Notebook on a nanobody against a predicted redox protein from Prochlorococcus

The target is a predicted redox protein from Prochlorococcus, and the sequence used may be one domain of it.

Target sequence: MIKSIDLRGTPCPINFVRCRLELEKLNDEQILQIDLDRGEPEEMVLSGLKDEGHNIQIILEEKDWIRLRIISNARD

Starting nanobody: QVQLQESGGGTVQPGGSLKLSCSAAPEIVRIATFMGWFRQAPGQEREFVAGIFVRGGSTYYADSVKGRFTISRDNAMNAVYLQMNSVKAEDTAVYYCAALQVVLDDDEPTDYYYWGQGTQVTVSS

The predicted pose of the binder on its target:
Amino acid sequence: MIKSIDLRGTPCPINFVRCRLELEKLNDEQILQIDLDRGEPEEMVLSGLKDEGHNIQIILEEKDWIRLRIISNARD
Amino acid sequence: QVQLQESGGGTVQPGGSLKLSCSAAPEIVRIATFMGWFRQAPGQEREFVAGIFVRGGSTYYADSVKGRFTISRDNAMNAVYLQMNSVKAEDTAVYYCAALQVVLDDDEPTDYYYWGQGTQVTVSS
């Protein structure tokens, strides 16, 4: 099951904070999908989530925005 | 009412170090998701510098300060610190302590910023 949030137009660091809070609410059966502006939002969220050990799948790349799925590592 | 109070600003030479402190009221700490520092130079928009999650303590930095600045928090004192090392002229700005309250809602998330009064940091040779 996929939960989707649209973070386009949301400035840093709010975009990352919202993403992180939504991840904390997920159960083991849910995947978070987020839409982000390219550039600093993309870089900050990707870097932050990877540093925390989350797996990230790029679903769609557009000129001005990107769609990601974050797969929380429920094991370990 | 002052809910966030900065201190530690001043003049520092390029390559030098300075430590900023922010004291937060207990009610701010209870509601904040994220606390940190923003800065604003004359004629520019306020920009994010560094932040720390109140729960878990994860830290995040703007690219322009990574490796030079370190954010930390003292939970017992309700304080947030910004250690500024290897400062550059471009770091000259008013630095604002901020707390960010994010309330998640399926319809419309609500974000509240709480700001301190700002402290001036001047990097001059």
């Amino acid at each position: 099951m996929i939960k989707s949030i649209d973070l386009r137009g949301t400035p840093c660091p709010i975009n990352f904070v919202r993403c992180r809070l939504e991840l904390e609410k997920l159960n083991d059966e849910q995947i978070l999908q987020i839409d982000l502006d390219r550039g600093e939002p993309e870089e900050m969220v990707l870097s932050g989530l990877k540093d925390e050990g989350h797996n990230i799948q790029i679903i769609l790349e557009e000129k001005d925005w990107i769609r990601l799925r974050i797969i929380s590592n429920a094991r370990d | 009412q002052v809910q966030l109070q900065e201190s530690g600003g001043g003049t520092v030479q390029p390559g030098g170090s300075l430590k900023l402190s922010c004291s937060a009221a207990p009610e701010i700490v209870r509601i904040a998701t994220f606390m940190g520092w923003f800065r604003q130079a004359p004629g520019q928009e306020r920009e994010f510098v560094a932040g720390i999650f109140v729960r878990g303590g994860s830290t995040y930095y703007a690219d322009s300060v990574k490796g030079r600045f370190t954010i930390s928090r003292d939970n017992a004192m309700n304080a947030v610190y910004l250690q500024m090392n290897s400062v550059k002229a471009e770091d000259t700005a008013v630095y604002y302590c901020a707390a960010l309250q994010v309330v998640l809602d399926d319809d419309e998330p609500t974000d509240y910023y709480y700001w301190g009064q700002g402290t001036q940091v001047t990097v001059s040779s």

The structures are computed, and every verdict on binding is read from those modelled interfaces, not from a measurement.

The first candidate carries S58Y, in CDR2 of the nanobody (residues are counted straight along each chain). Variant S58Y -> predicted affinity parity. In the working design, S58 hydrogen-bonds to E52 of the target. The new Y58 rests against E52 instead, so a small polar contact is exchanged for a broader aromatic one. The two probably offset each other, since nothing else at the interface is seen to shift. The working design stays as it is.

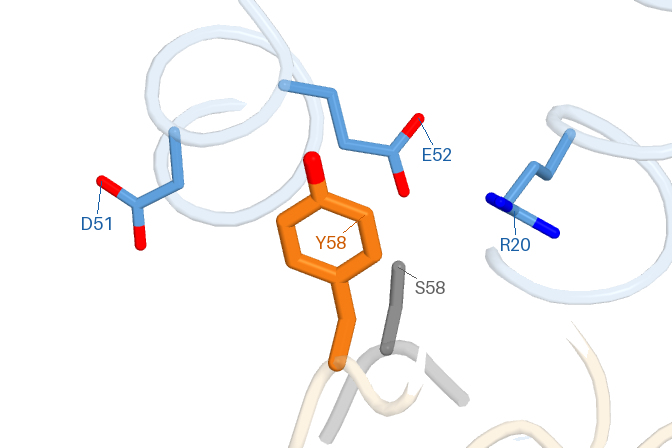
Close-up of S58Y, with the old side chain in gray, the new one in orange and target residues R20, D51 and E52 in blue. In every panel, a dashed line is a polar contact in that particular model; the description keeps to bonds found in a majority of the models.

The next candidate changes the far end of CDR3, with Y113G. Applied to this binder, Y113G is predicted to be neutral for binding the target. Y113 lies against the target's I14. Glycine has no side chain to put there, and G113 keeps no steady contact with the target. L100, also in CDR3, loses its contact with V17 as well. Two nonpolar contacts disappear and the prediction hardly moves, which suggests that Y113 contributes little in this model. The mutation is not carried forward.

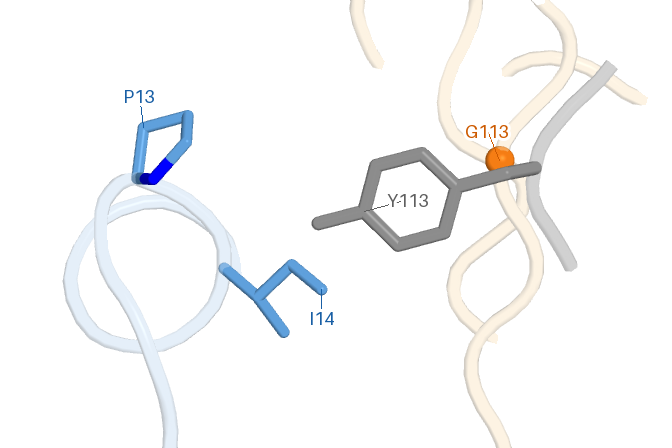
Close-up of Y113G, with target residues P13 and I14.

Now T33S, in CDR1. If the binder is given T33S, it will likely bind the target no differently. T33 touches V17 and L21, two nonpolar residues on the target. Serine keeps the hydroxyl but lacks threonine's methyl group, and S33 makes only faint contact with the same pair. The likely reading is that this methyl adds little to the modelled binding. The working design still has T33.

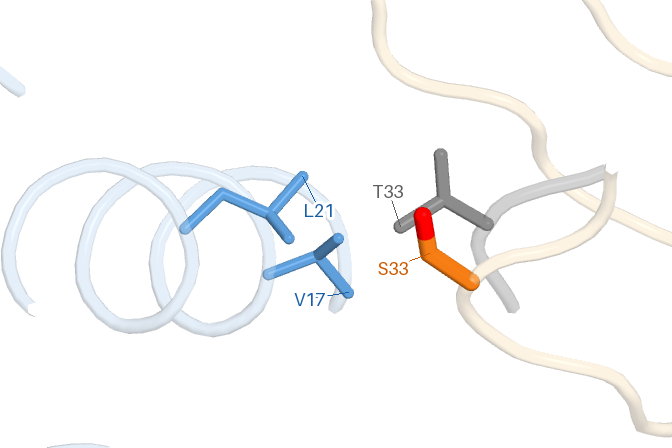
Close-up of T33S, with target residues V17 and L21.

The following candidate returns to position 58 with S58G. Variant S58G -> predicted affinity gain, a plain one. The serine's hydrogen bond to E52 is gone, and G58 only grazes that residue. Y60, two positions along in CDR2, also gives up its hydrogen bond to E52. In exchange, the binder's F34 and F48 both reach the target's F16, and the backbone of D63 hydrogen-bonds to E40. The gain may therefore come from the neighbors settling onto the target once the side chain at 58 is removed, with more nonpolar contact at F16 outweighing the polar contacts lost at E52. S58G is kept, and the working design now has G58.

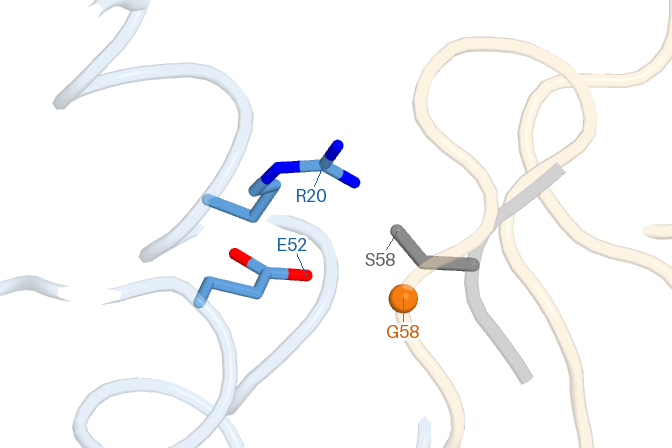
Close-up of S58G, with target residues R20 and E52.

The next candidate has P109L, in CDR3. Applied to this binder, P109L is predicted to be strongly detrimental to binding the target. In the working design, P109 sits against R18 of the target. With leucine there, the model does not settle on a binding arrangement it can trust, so no new contacts can be read. Leucine is nonpolar like proline and could in principle still touch R18, so the old contact does not explain so large a drop. The reason stays open, and P109 remains.

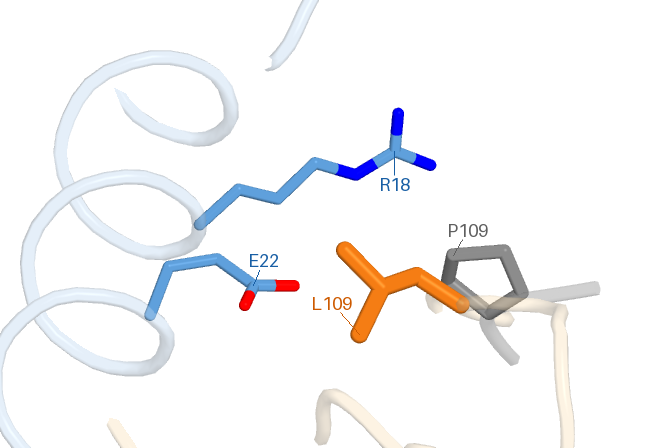
Close-up of P109L, with target residues R18 and E22.

Next comes Y60E, in CDR2. If the binder is given Y60E, it will likely bind the target worse. Y60 lies against F16, M44 and G48. E60 still touches F16 and M44 but loses G48. The contacts of F34 and F48 with F16 go too, along with the backbone hydrogen bond from D63 to E40. This part of the target also carries acidic residues, E52 among them, so a negative charge in place of a neutral aromatic ring is probably unwelcome. The working design keeps Y60.

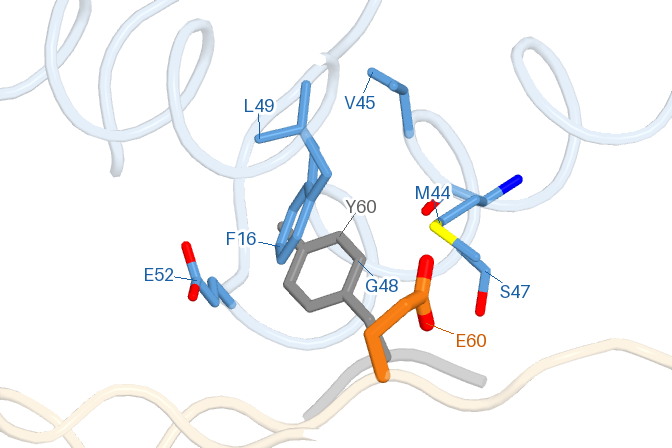
Close-up of Y60E, with target residues F16, M44, V45, S47, G48, L49 and E52.

The next candidate trims a CDR3 side chain with L100A. Variant L100A -> predicted affinity loss, and a large one. L100 covers I14 and V17 of the target. Alanine is also nonpolar but much smaller, and the model no longer finds a binding arrangement it trusts. The likeliest reason is that too little nonpolar surface is left to cover those two residues, though without a reliable complex the lost contacts cannot be traced one by one. L100 stays.

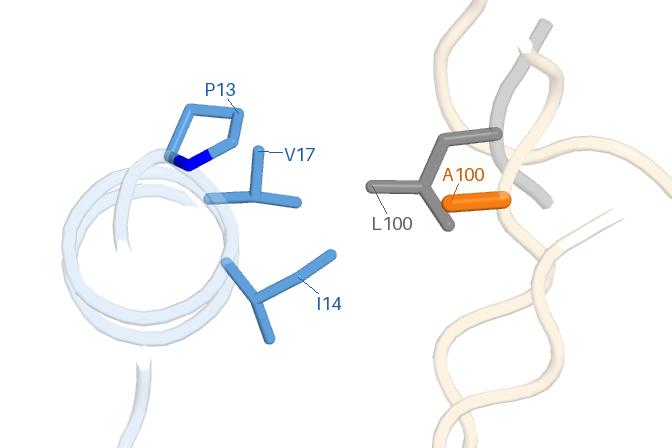
Close-up of L100A, with target residues P13, I14 and V17.

Position 58 is changed again, this time from the working design's glycine, with G58H. Applied to this binder, G58H is predicted to be detrimental to binding the target. H58 does lean on E52, which G58 only grazes. Yet F34 and F48 both lose F16, and the backbone hydrogen bond from D63 to E40 disappears. These are the same contacts that appeared when serine became glycine. The inference is that a bulky side chain here costs more among its neighbors than it earns at E52. G58 is retained.

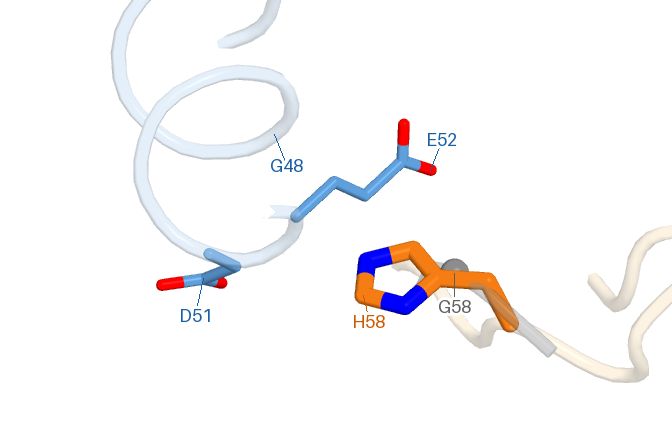
Close-up of G58H, with target residues G48, D51 and E52.

The next candidate enlarges a CDR3 residue with V102F. If the binder is given V102F, it will likely bind the target much worse. V102 fits against V17 and L21 on the target. Phenylalanine is just as nonpolar but considerably larger, and the model gives no binding arrangement it can stand behind. Since the chemical character is unchanged, size is the probable problem: the space that takes a valine may not take an aromatic ring. V102 stays in the working design.

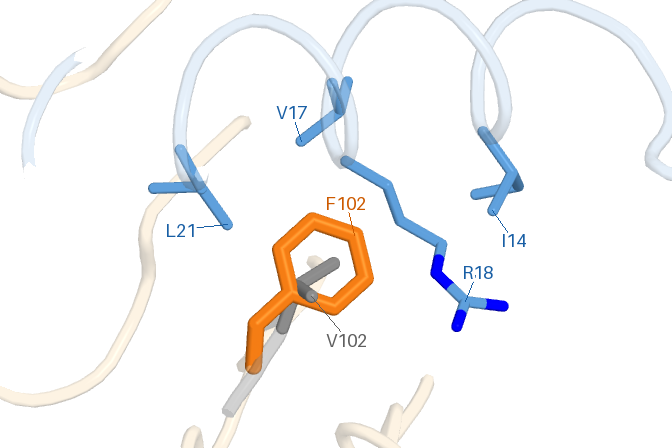
Close-up of V102F, with target residues I14, V17, R18 and L21.

Still in CDR3, the next candidate has L104Y. Variant L104Y -> predicted affinity parity. L104 touches L21 and E22. Y104 keeps both, adds contact with K25, and makes a hydrogen bond to E22. Meanwhile V102 loses its contact with V17. The extra polar contact and the lost nonpolar one may roughly cancel. Tyrosine therefore looks tolerated at 104, but it gives no reason to replace the leucine, and the working design does not change.

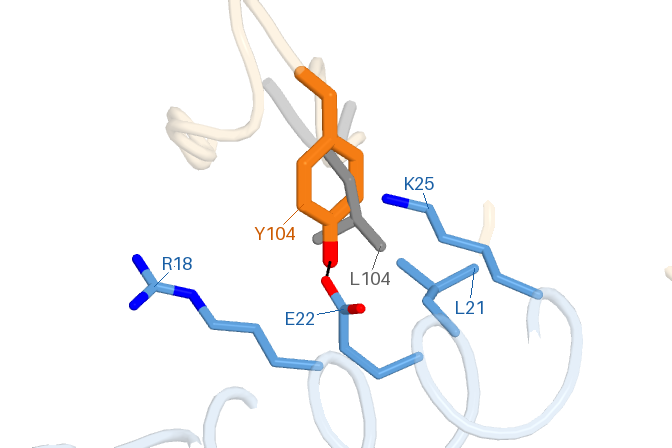
Close-up of L104Y, with target residues R18, L21, E22 and K25.

The next candidate adds a single hydroxyl to a CDR2 ring, with F53Y. Applied to this binder, F53Y is predicted to be detrimental to binding the target. F53 sits against F16, V17 and R20. Y53 keeps V17 and R20, and it gains E24, including a hydrogen bond. Y60 also regains its hydrogen bond to E52. Against that, Y53 no longer touches F16, and F48 loses F16 too. Two new hydrogen bonds do not rescue the prediction, so the nonpolar contact around F16 probably matters more here. F53 stays.

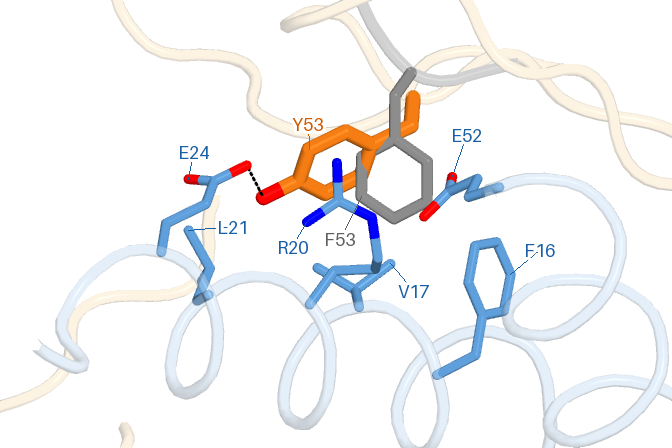
Close-up of F53Y, with target residues F16, V17, R20, L21, E24 and E52.

The same position is then given a smaller, non-aromatic side chain, F53L. If the binder is given F53L, it will likely bind the target much worse. L53 keeps only R20 and gives up both F16 and V17. F34 and F48 lose F16 as well, and Y60 loses M44, while its hydrogen bond to E52 returns. Leucine is nonpolar but lacks the breadth of an aromatic ring, which is the likely reason so much contact falls away. The working design still carries F53.

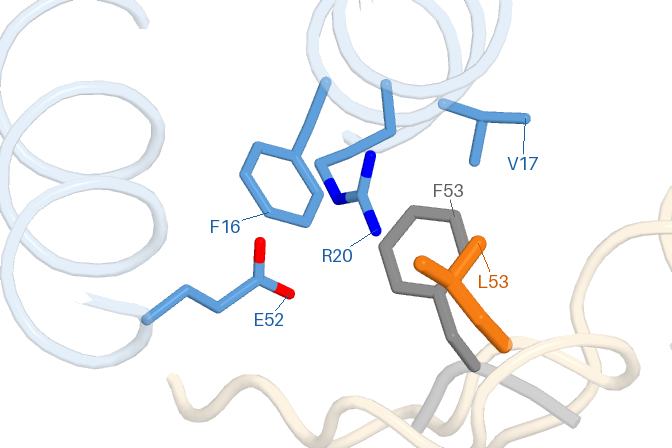
Close-up of F53L, with target residues F16, V17, R20 and E52.

Next is D111A, in CDR3. Variant D111A -> predicted affinity parity. D111 rests on I14 and forms a salt bridge with R18 of the target. A111 has no charge to offer R18 and only skims I14, and Y60 drops its contact with M44. Losing a salt bridge might be expected to hurt, but the prediction barely responds. This charge pair is probably worth little in the model, perhaps because it is exposed to water. D111 is left in place.

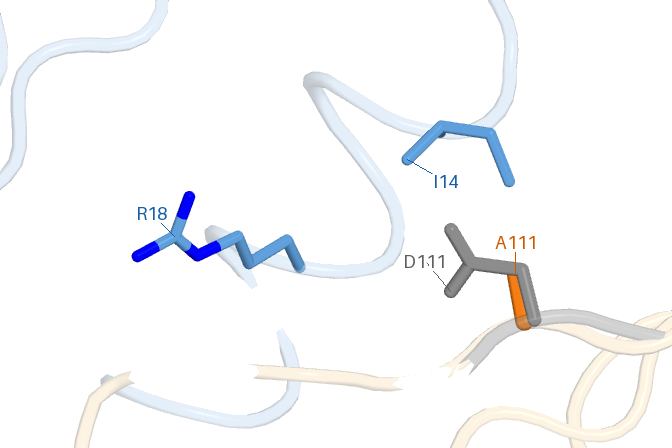
Close-up of D111A, with target residues I14 and R18.

L100 is tested again, now with a milder reduction, L100V. Applied to this binder, L100V is predicted to be strongly detrimental to binding the target. The leucine's contacts with I14 and V17 are again the ones at stake, and again the model offers no trustworthy arrangement. Valine is only slightly smaller than leucine and equally nonpolar. Together with the alanine result, this suggests that the full length of leucine is needed at 100. The working design keeps it.

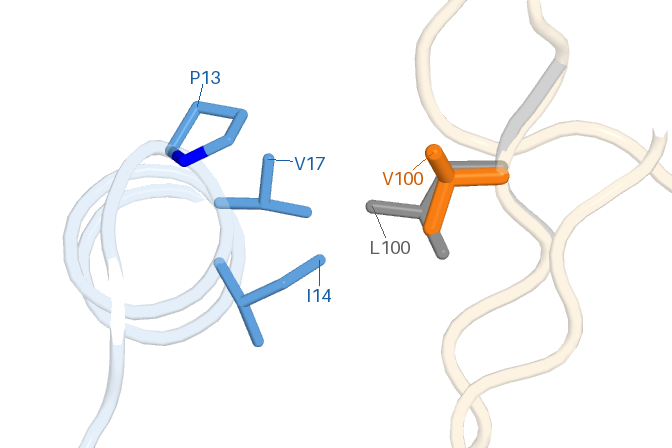
Close-up of L100V, with target residues P13, I14 and V17.

The next candidate changes CDR1 with F34L. If the binder is given F34L, it will likely bind the target better, by a plain margin. L34 touches the same three target residues as F34 did: P13, F16 and V17. The one recorded addition is elsewhere, where Y60 again hydrogen-bonds to E52. Leucine evidently covers this nonpolar patch without needing a ring, and the smaller side chain may fit it more easily. The contacts alone do not fully account for the gain. F34L is carried forward, so the working design now has G58 and L34.

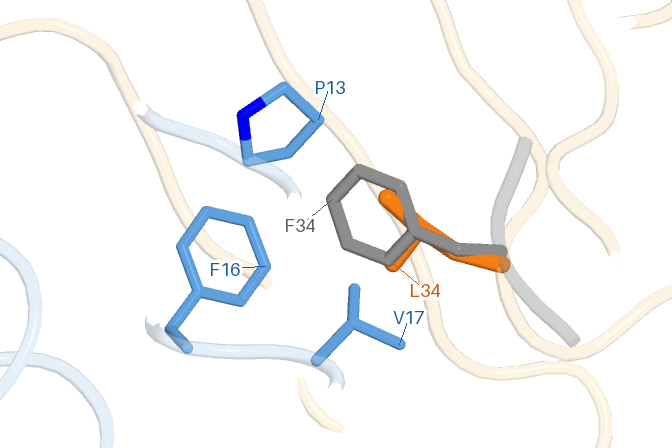
Close-up of F34L, with target residues P13, F16 and V17.

P109L is now tried a second time, on a working design that differs from its first test only by L34. Variant P109L -> predicted affinity gain, again a plain one. This time the model gives a readable complex. L109 keeps R18 and adds I14. Elsewhere, K66 forms a salt bridge with D51, D107 forms one with K3, and L104 reaches R18. T33 and L100 lose V17, and D111 loses its salt bridge with R18. More nonpolar contact at 109 and two new charge pairs plausibly outweigh those losses. Why the same mutation fared so badly before is not clear from the contacts; the leucine at 34 may matter, or the earlier model may simply have missed this arrangement. P109L is kept.

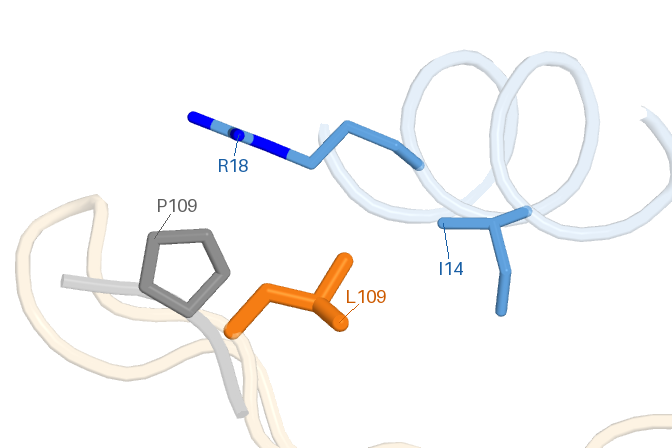
Close-up of P109L, with target residues I14 and R18.

The next candidate has Q101R, in CDR3. Applied to this binder, Q101R is predicted to be neutral for binding the target. Q101 has no steady contact with the target, and neither does R101. The mutation adds a positive charge, but with no target residue close enough to meet it, little change is to be expected. The working design keeps Q101.

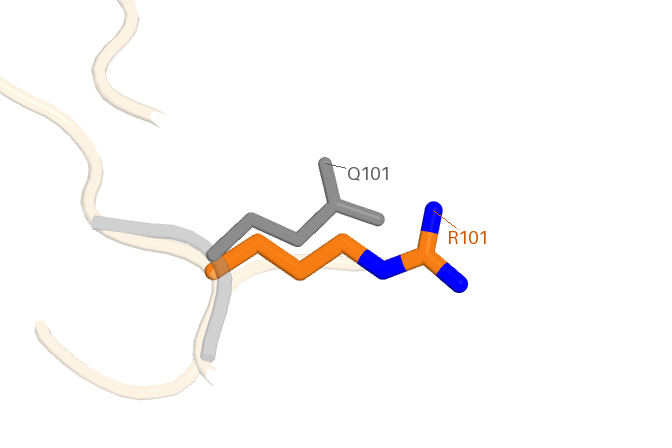
Close-up of Q101R, where no target residue is near enough to be drawn.

The best design overall is therefore the working design with S58G, F34L and P109L together. It is predicted to bind far better than the starting nanobody, though the model's confidence in its interface is only moderate.

Final nanobody: QVQLQESGGGTVQPGGSLKLSCSAAPEIVRIATLMGWFRQAPGQEREFVAGIFVRGGGTYYADSVKGRFTISRDNAMNAVYLQMNSVKAEDTAVYYCAALQVVLDDDELTDYYYWGQGTQVTVSS

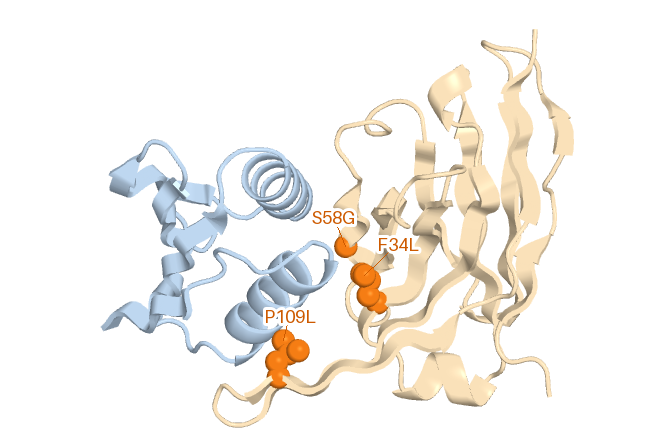
The whole final complex, with the target in pale blue, the binder in pale orange and the side chains that differ from the start as orange spheres.

Taken together, the predictions favor a binder that covers the target's nonpolar surface, formed by P13, I14, F16, V17, L21 and M44, with side chains of well-matched size. Position 100 wants leucine, since both shorter replacements fail badly. Position 102 favors valine over the much larger phenylalanine. Position 53 wants a nonpolar aromatic ring: a hydroxyl on it is costly, and leucine is worse still. At 34, leucine is favored over phenylalanine. At 60, tyrosine is favored over glutamate, and adding negative charge near E40, E43 and E52 is best avoided.

Position 58 does best with no side chain at all. Serine and tyrosine rank alike there, glycine improves on serine, and histidine gives ground again. Leucine at 109 is favored only alongside L34, and its earlier failure leaves some doubt. The salt bridges from K66 to D51 and from D107 to K3 appear with that leucine, so their own worth is untested. Positions 33, 104, 111 and 113 tolerate the single changes tried, and 101 has no contact to improve. The broad lesson is to secure the nonpolar core first, and not to expect an added hydrogen bond or charge to make up for losing it.